Nanobody mutations against FlgN

The target is the flagellar biosynthesis protein FlgN from Natroniella, possibly a single domain of it: MLKSEEEKIEQLKKQVDLYQELVELVEEEQELLKQGQQTVELKDEQREIRDEIAGIDLKFNLSQGDKLKLMAQSDDEKLKQLKPTLQKLYDLEKENQELVTSD

The starting binder is a nanobody (VHH) of 116 residues: EVQLQASGGGLVQAGGSLRLSCAASRSISDLFHVGWYRQAPGKQRELVASIDFLGNTYYPDSVKGRFAISRDNAENTVYLQMNSLKPEDTAVYYCNTLDEGLDDFWGQGTQVTVSS

A model of the two together, with the target as the first chain:
Amino acid sequence: MLKSEEEKIEQLKKQVDLYQELVELVEEEQELLKQGQQTVELKDEQREIRDEIAGIDLKFNLSQGDKLKLMAQSDDEKLKQLKPTLQKLYDLEKENQELVTSD
Amino acid sequence: EVQLQASGGGLVQAGGSLRLSCAASRSISDLFHVGWYRQAPGKQRELVASIDFLGNTYYPDSVKGRFAISRDNAENTVYLQMNSLKPEDTAVYYCNTLDEGLDDFWGQGTQVTVSS
């Protein structure tokens, strides 16, 4: 494994942790939405995490496909969580969009 | 499957502006992430703008304040507005997204050439 790929893998592992933290906040947002409560502070917390995630993508020129390729090339247990975590995040965001959208 | 069609490139003088379009074959409101990338000859592809599902946008320092990504869900199109263009911005520009299966798809490139 090339040394530059090892650095990208370490940053991607950090990014998986950030995505997992984001999932928790988006789940909390969903509960507030179901209760008709405001979500502003929770969305501010999410934005800070999204900014940090994006910062890694920008610094290392990572496309989303690059991340999935790096995941497939690694035996790291944290990296194996990338795809299911992204899928969970996508599903939650779609569900929350539906909660705020009128029929 | 997502089909992407990038357009709007061309020749422009330094200091000028261009707007690139990336038309999707399906609703862009379902896309998790859309990104604009560029590649100059002999260089690696680099990320120049992205927009997430919620509409948050991100840029590298080299284009921040000059480039703006936006989307129009009614037209299934993502735009890249490029202002204050420099010769260093000369490249082929591509758009990219993930589908629901987390496979990435790339549009055809559109050439942007900035003359001094």

Numbering runs sequentially along each chain and follows no antibody scheme. The site on FlgN comprises helical residues from R47 to L58, a loop from N61 to S63, and further helical residues from Q64 to L68 and K83 to Q97. The structures and binding effects described here may be plausible, but all are computed and none is measured. Each round mutates the binder and compares it with the reference, the best design so far.

Round 1. L102 in CDR3 rests against target K83 and L86. What does L102→D do?

Prediction: The variant ranks far worse and has no reliable pose. Aspartate probably makes a poor substitute because it puts a charge beside the target's leucine and offers little nonpolar surface.

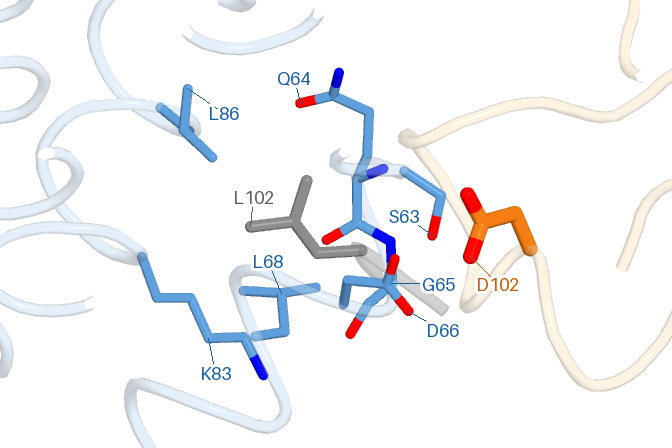
L102→D laid onto the reference pose near target K83 and L86, with the old side chain gray, the new one orange and target residues blue. Only one of the repeated predictions is pictured each time, with dashes for its possible hydrogen bonds; a bond that most other predictions lack is treated as absent in the text.

Round 2. D52 in CDR2 only grazes target R50. How does D52→N fare?

Prediction: It ranks worse. Asparagine still grazes R50, but binder F53 loses target Q97, and binder L54 trades R50 for target E93 and Q97. The negative charge may help hold this loop near the arginine.

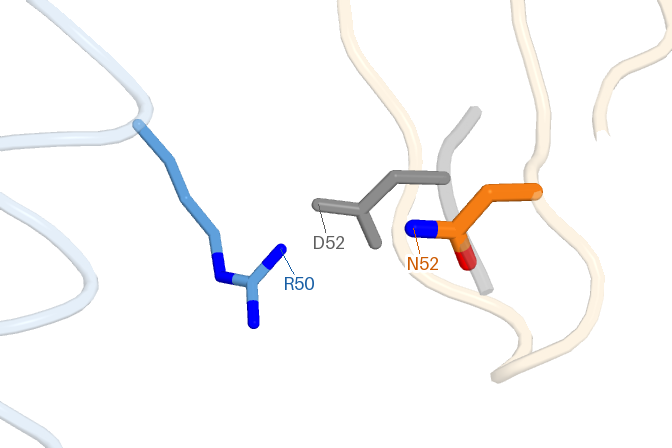
D52→N with target R50.

Round 3. Back at L102, beside target K83 and L86, what follows from L102→F?

Prediction: The ranking is about the same, and the reference stays. Phenylalanine keeps both partners and adds target Q87, while CDR2 loses some contacts and gains another. The ring seems an adequate nonpolar replacement here.

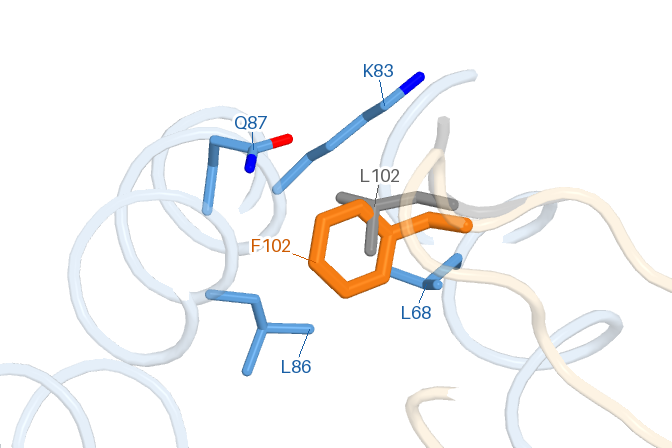
L102→F with target L68, K83, L86 and Q87.

Round 4. L98 in CDR3 lies against target Q64. What is the effect of L98→K?

Prediction: This ranks far worse, with no dependable placement on the target. A likely cause is the cost of burying a charged amine where leucine sat.

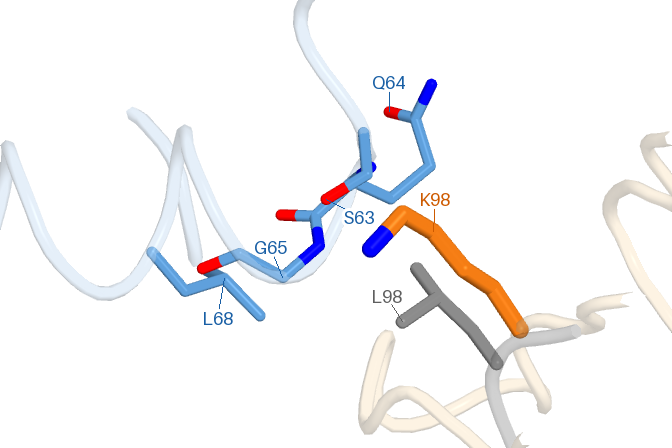
L98→K laid onto the reference pose near target Q64 and L68.

Round 5. D52, at the edge of target R50, is mutated again. How does D52→S compare?

Prediction: Serine ranks worse. It makes no lasting target contact, and binder L54 moves from R50 to target E93. Both neutral replacements fall short, which suggests that the aspartate's charge matters.

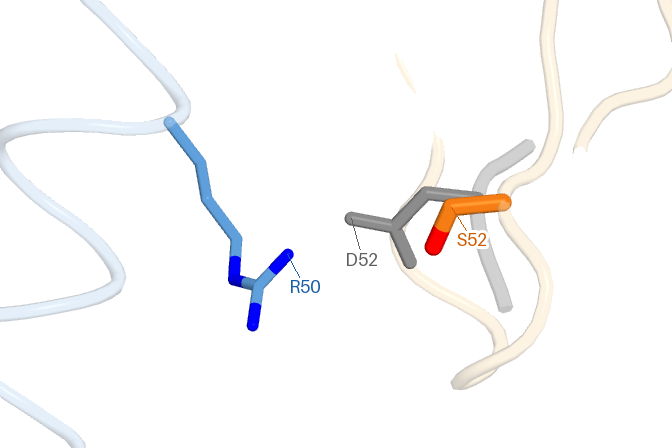
D52→S with target R50.

Round 6. T57 in CDR2 has no consistent contact with the target. What happens with T57→E?

Prediction: The design ranks worse. Glutamate finds no partner either, and neighbouring binder residues lose target R50, D51 and Q97 while gaining E93. Similar shifts accompany the unchanged ranking in round 3, so the contacts do not explain this result.

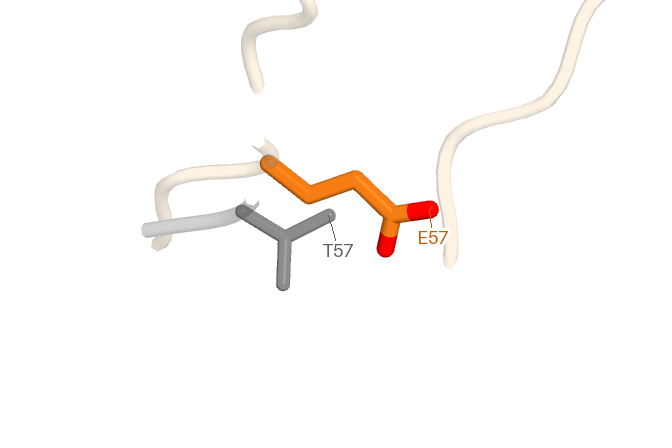
T57→E, with no target residue close enough to be drawn.

Round 7. With L102 still against target K83 and L86, what does L102→A bring?

Prediction: It ranks far worse, and no trustworthy pose emerges. Alanine adds no charge, so the loss of leucine's nonpolar bulk appears to be damaging by itself.

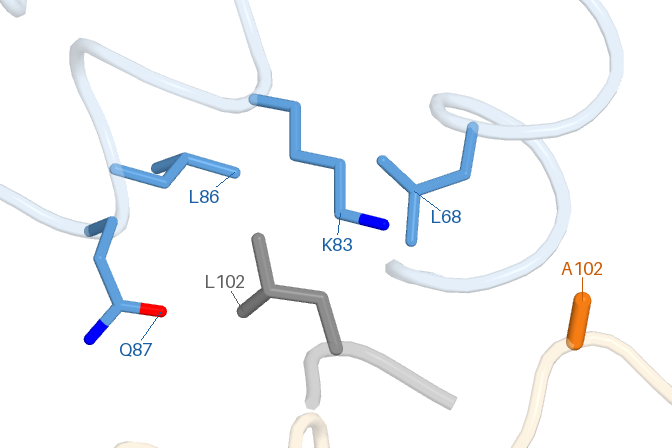
L102→A laid onto the reference pose near target K83 and L86.

Round 8. N56 in CDR2 brushes target R47 and R50. Where does N56→A rank?

Prediction: Alanine ranks worse and has no steady contact with either arginine. The amide, which can accept hydrogen bonds, may contribute more than its light touch suggests.

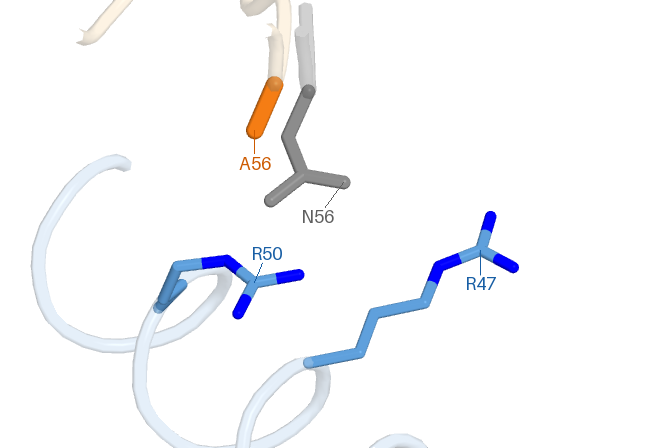
N56→A with target R47 and R50.

Round 9. G101 in CDR3 just reaches target K83. What comes of G101→S?

Prediction: The ranking hardly moves, so glycine stays. Serine skims K83 and target Q87, apparently fitting without adding a useful interaction.

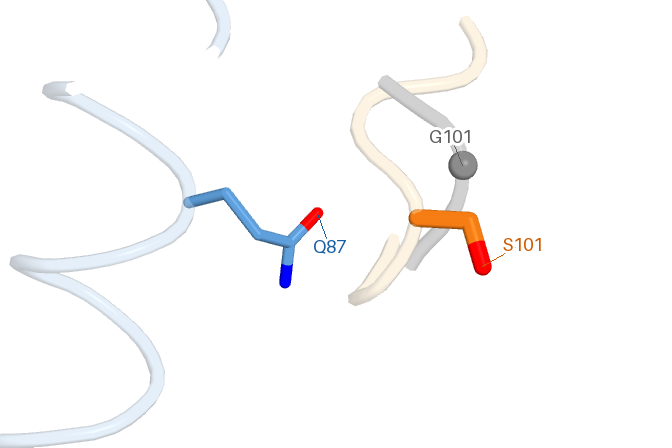
G101→S with target Q87.

Round 10. F53 in CDR2 lies across target E93, K94 and Q97. How does F53→W do?

Prediction: It ranks worse. Tryptophan keeps E93 and reaches target L89 but gives up K94 and Q97, and binder Y58 loses target D51. The larger ring may be awkward to fit against this mostly polar stretch.

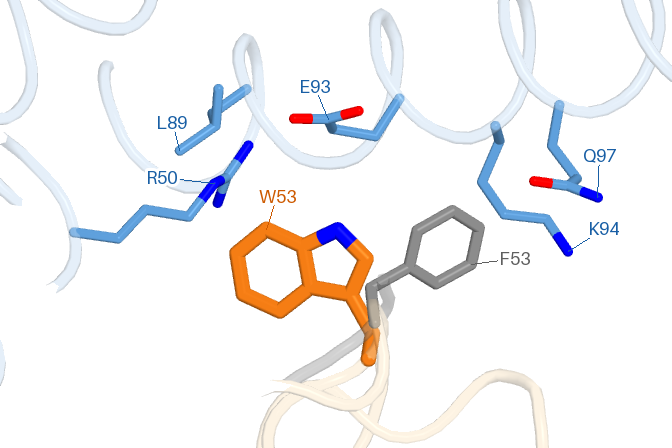
F53→W with target L89, E93, K94 and Q97.

Round 11. Y59 in CDR2 makes glancing contact with target L58. What does Y59→F change?

Prediction: The rank is essentially unchanged, and tyrosine is kept. Phenylalanine touches L58 just as lightly, so the hydroxyl seems to contribute little.

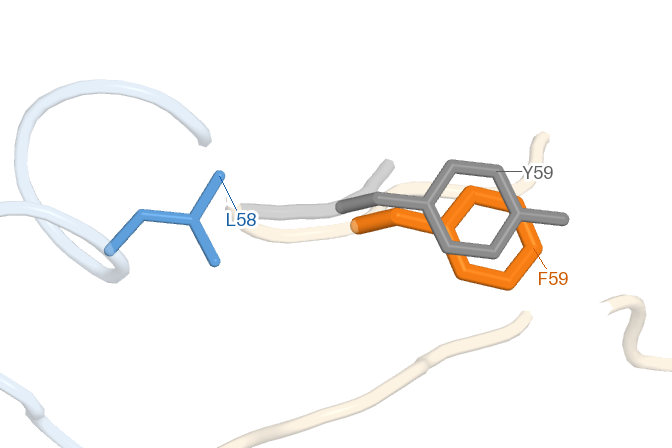
Y59→F with target L58.

Round 12. L102 remains in contact with target K83 and L86. What about L102→R?

Prediction: Arginine ranks far worse and leaves the pose uncertain. Repulsion from K83 could contribute, but aspartate also fares badly, so a general dislike of charge here is the simpler inference.

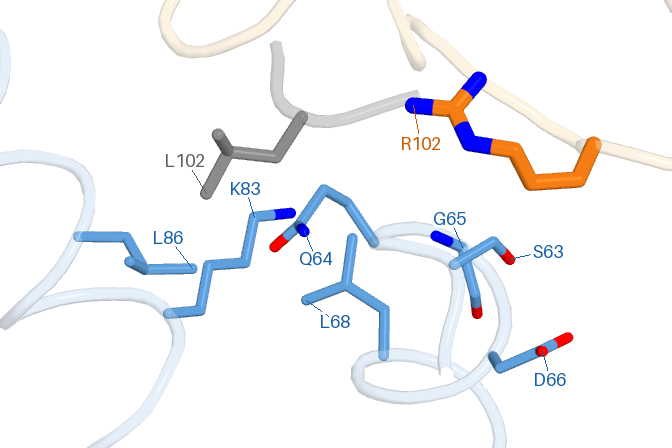
L102→R laid onto the reference pose near target K83 and L86.

Round 13. L98 sits on target Q64. What is the result of L98→F?

Prediction: The variant ranks better and becomes the reference. Phenylalanine keeps Q64 and extends to target Y90. Hydrogen bonds appear from binder Y37 to the target L62 backbone, binder Y58 to target D51, and binder D104 to target S63. Binder D30 loses its salt bridge to target K94, and binder H33 leaves Q64. Unlike lysine, the ring probably fills this space at no cost in buried charge.

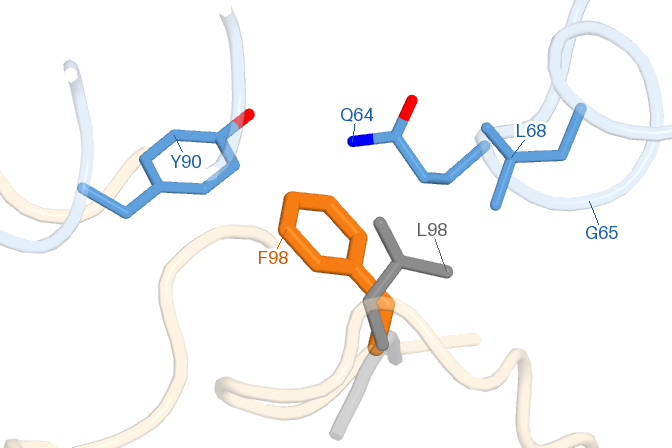
L98→F with target Q64, L68 and Y90.

Round 14. D104 in CDR3 now hydrogen-bonds to target S63 and the backbone of target G65, and rests against G65. How does D104→S fare?

Prediction: It ranks far worse. Serine only skims G65, and both hydrogen bonds disappear, as do those from binder Y37 to target L62 and binder N56 to target R47. The carboxylate likely anchors CDR3 where this target helix begins, a place that often suits negative charge.

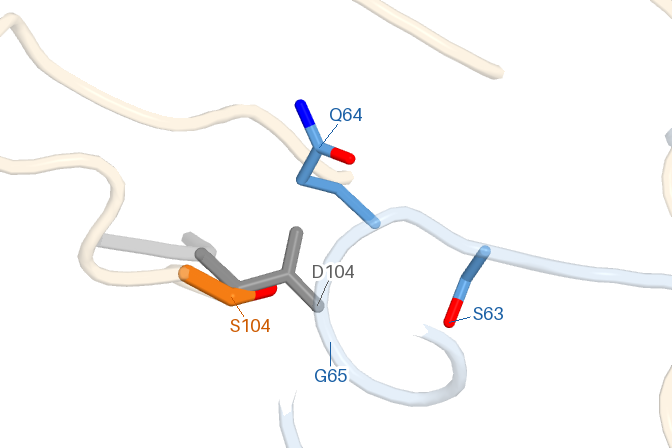
D104→S with target S63, Q64 and G65.

Round 15. In the current reference, L102 touches target K83, L86, Q87 and Y90. What does L102→W do?

Prediction: Tryptophan ranks far worse. It hydrogen-bonds to Q87 and keeps K83 and L86, but loses Y90. Binder D30 regains target K94, while binder Y37 and N56 lose their hydrogen bonds to the target. Phenylalanine is tolerated in the starting design, so this ring may be too large, at least with F98 present.

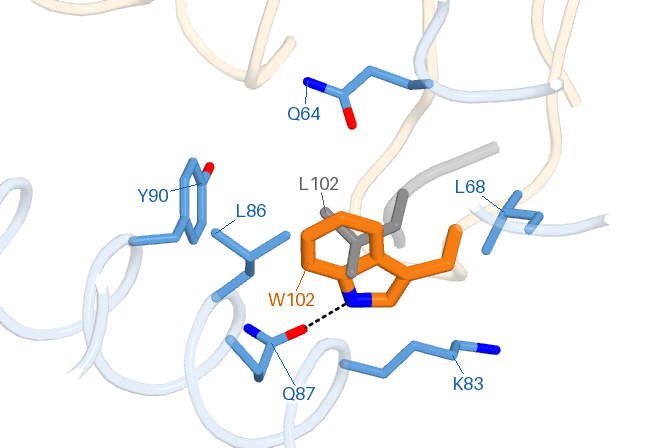
L102→W with target K83, L86, Q87 and Y90.

Round 16. F32 in CDR1 now leans on target Y90. What follows from F32→V?

Prediction: The design ranks better and takes over as the reference. Valine keeps Y90, binder H33 returns to target Q64, binder F98 reaches target L68, and the binder E100 backbone hydrogen-bonds to target Q87. Binder L102 loses target L86 and Q87, and binder D104 loses its bond to target S63. A compact side chain may let the neighbouring loops settle closer.

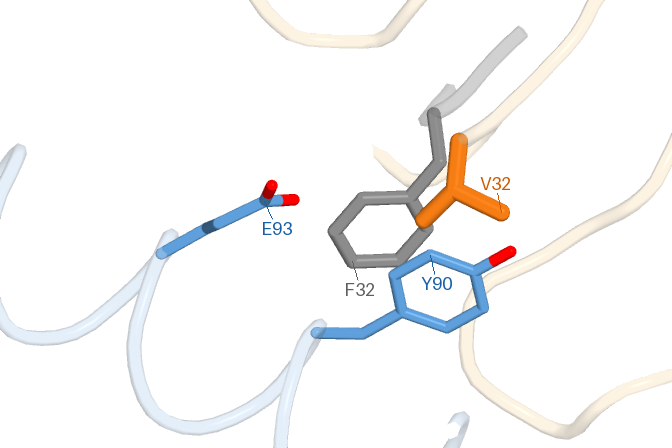
F32→V with target Y90 and E93.

Round 17. F53 still covers target E93, K94 and Q97. How does F53→S compare?

Prediction: Serine ranks better, and the variant is the new reference. It hydrogen-bonds to E93 and touches target Y90, which binder F98 releases. Binder H33 gains a hydrogen bond to target Q64, and binder L102 recovers target L86. Taken with the tryptophan result, this suggests that a small hydrogen-bond donor suits the spot better than a ring.

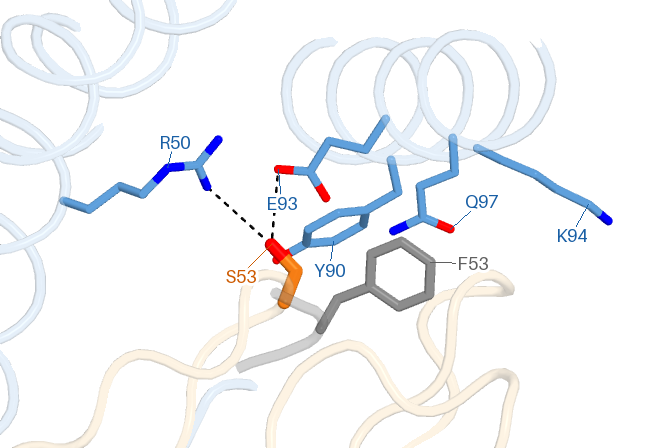
F53→S with target Y90, E93, K94 and Q97.

Round 18. N96 in CDR3 lightly touches target S63. What happens with N96→V?

Prediction: It ranks far worse, and the binder shifts on the target. Valine makes no steady contact, binder H33 loses target Q64, and binder Y37 no longer rests against target L62. Asparagine may support the shape of this binding face, though its own slight contact cannot explain so large a drop.

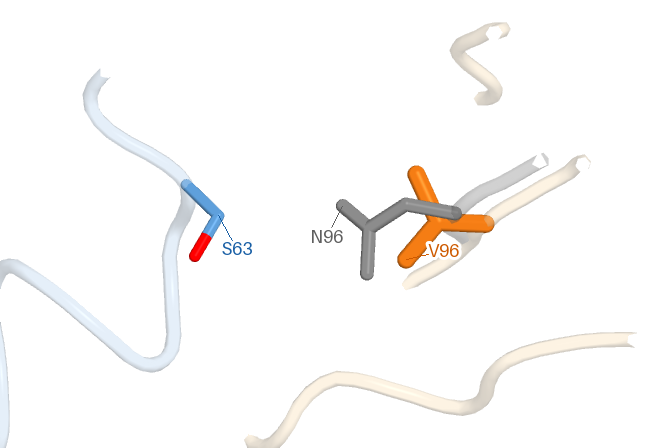
N96→V with target S63.

Round 19. V32 sits against target Y90. Where does V32→M rank?

Prediction: Methionine ranks far worse. It keeps Y90 and adds target L89, and binder D104 regains its bond to target S63. However, binder H33 loses target Q64 and binder Y37 loses its packing with target L62. H33 is also off Q64 in the design with F32 and F98, so bulk at position 32 may hold it away.

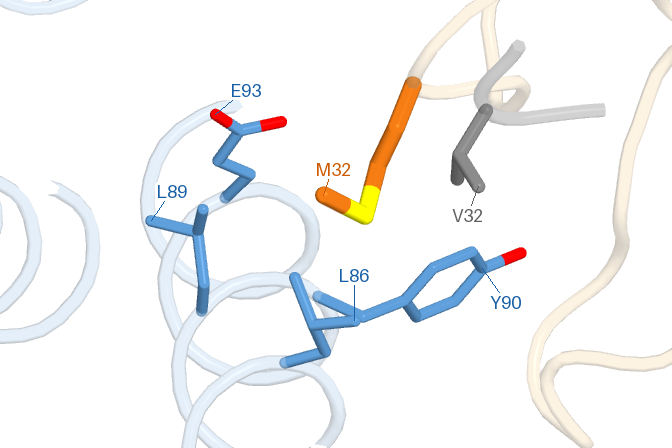
V32→M with target L86, L89, Y90 and E93.

The best design overall carries L98→F, F32→V and F53→S. It ranks far better than the start, and its interface is predicted with confidence.

Its sequence is: EVQLQASGGGLVQAGGSLRLSCAASRSISDLVHVGWYRQAPGKQRELVASIDSLGNTYYPDSVKGRFAISRDNAENTVYLQMNSLKPEDTAVYYCNTFDEGLDDFWGQGTQVTVSS

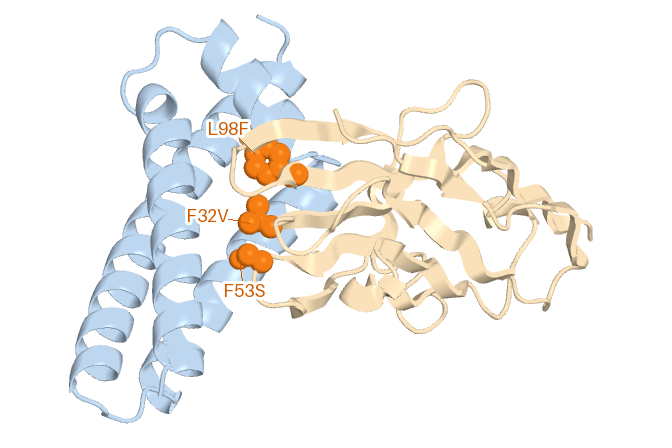
The whole final complex, with the target pale blue, the binder pale orange and side chains that differ from the start as orange spheres.

For this site on FlgN, the predictions favor nonpolar side chains of the right size in CDR3: phenylalanine at binder position 98 against target Q64 and L68, and leucine at 102 against target K83, L86 and Y90. They favor compact residues nearby, with valine at 32 on target Y90 and serine at 53 bonding to target E93. Binder D104 is worth keeping beside target G65, as are binder D52 and N56 near the target's arginines, and binder T57 and N96 despite their scant contact.

The modelled interface also draws on binder positions that are not mutated here. H33 bonds to target Q64, Y58 to target D51, and E100 to target Q87 and K94, while framework Y37, L47, P60 and W106 cover the target from D57 to S63. The predictions argue against lysine at 98, against charge, alanine or tryptophan at 102, and against bulky side chains at 32 and 53, even when a mutation adds contacts of its own.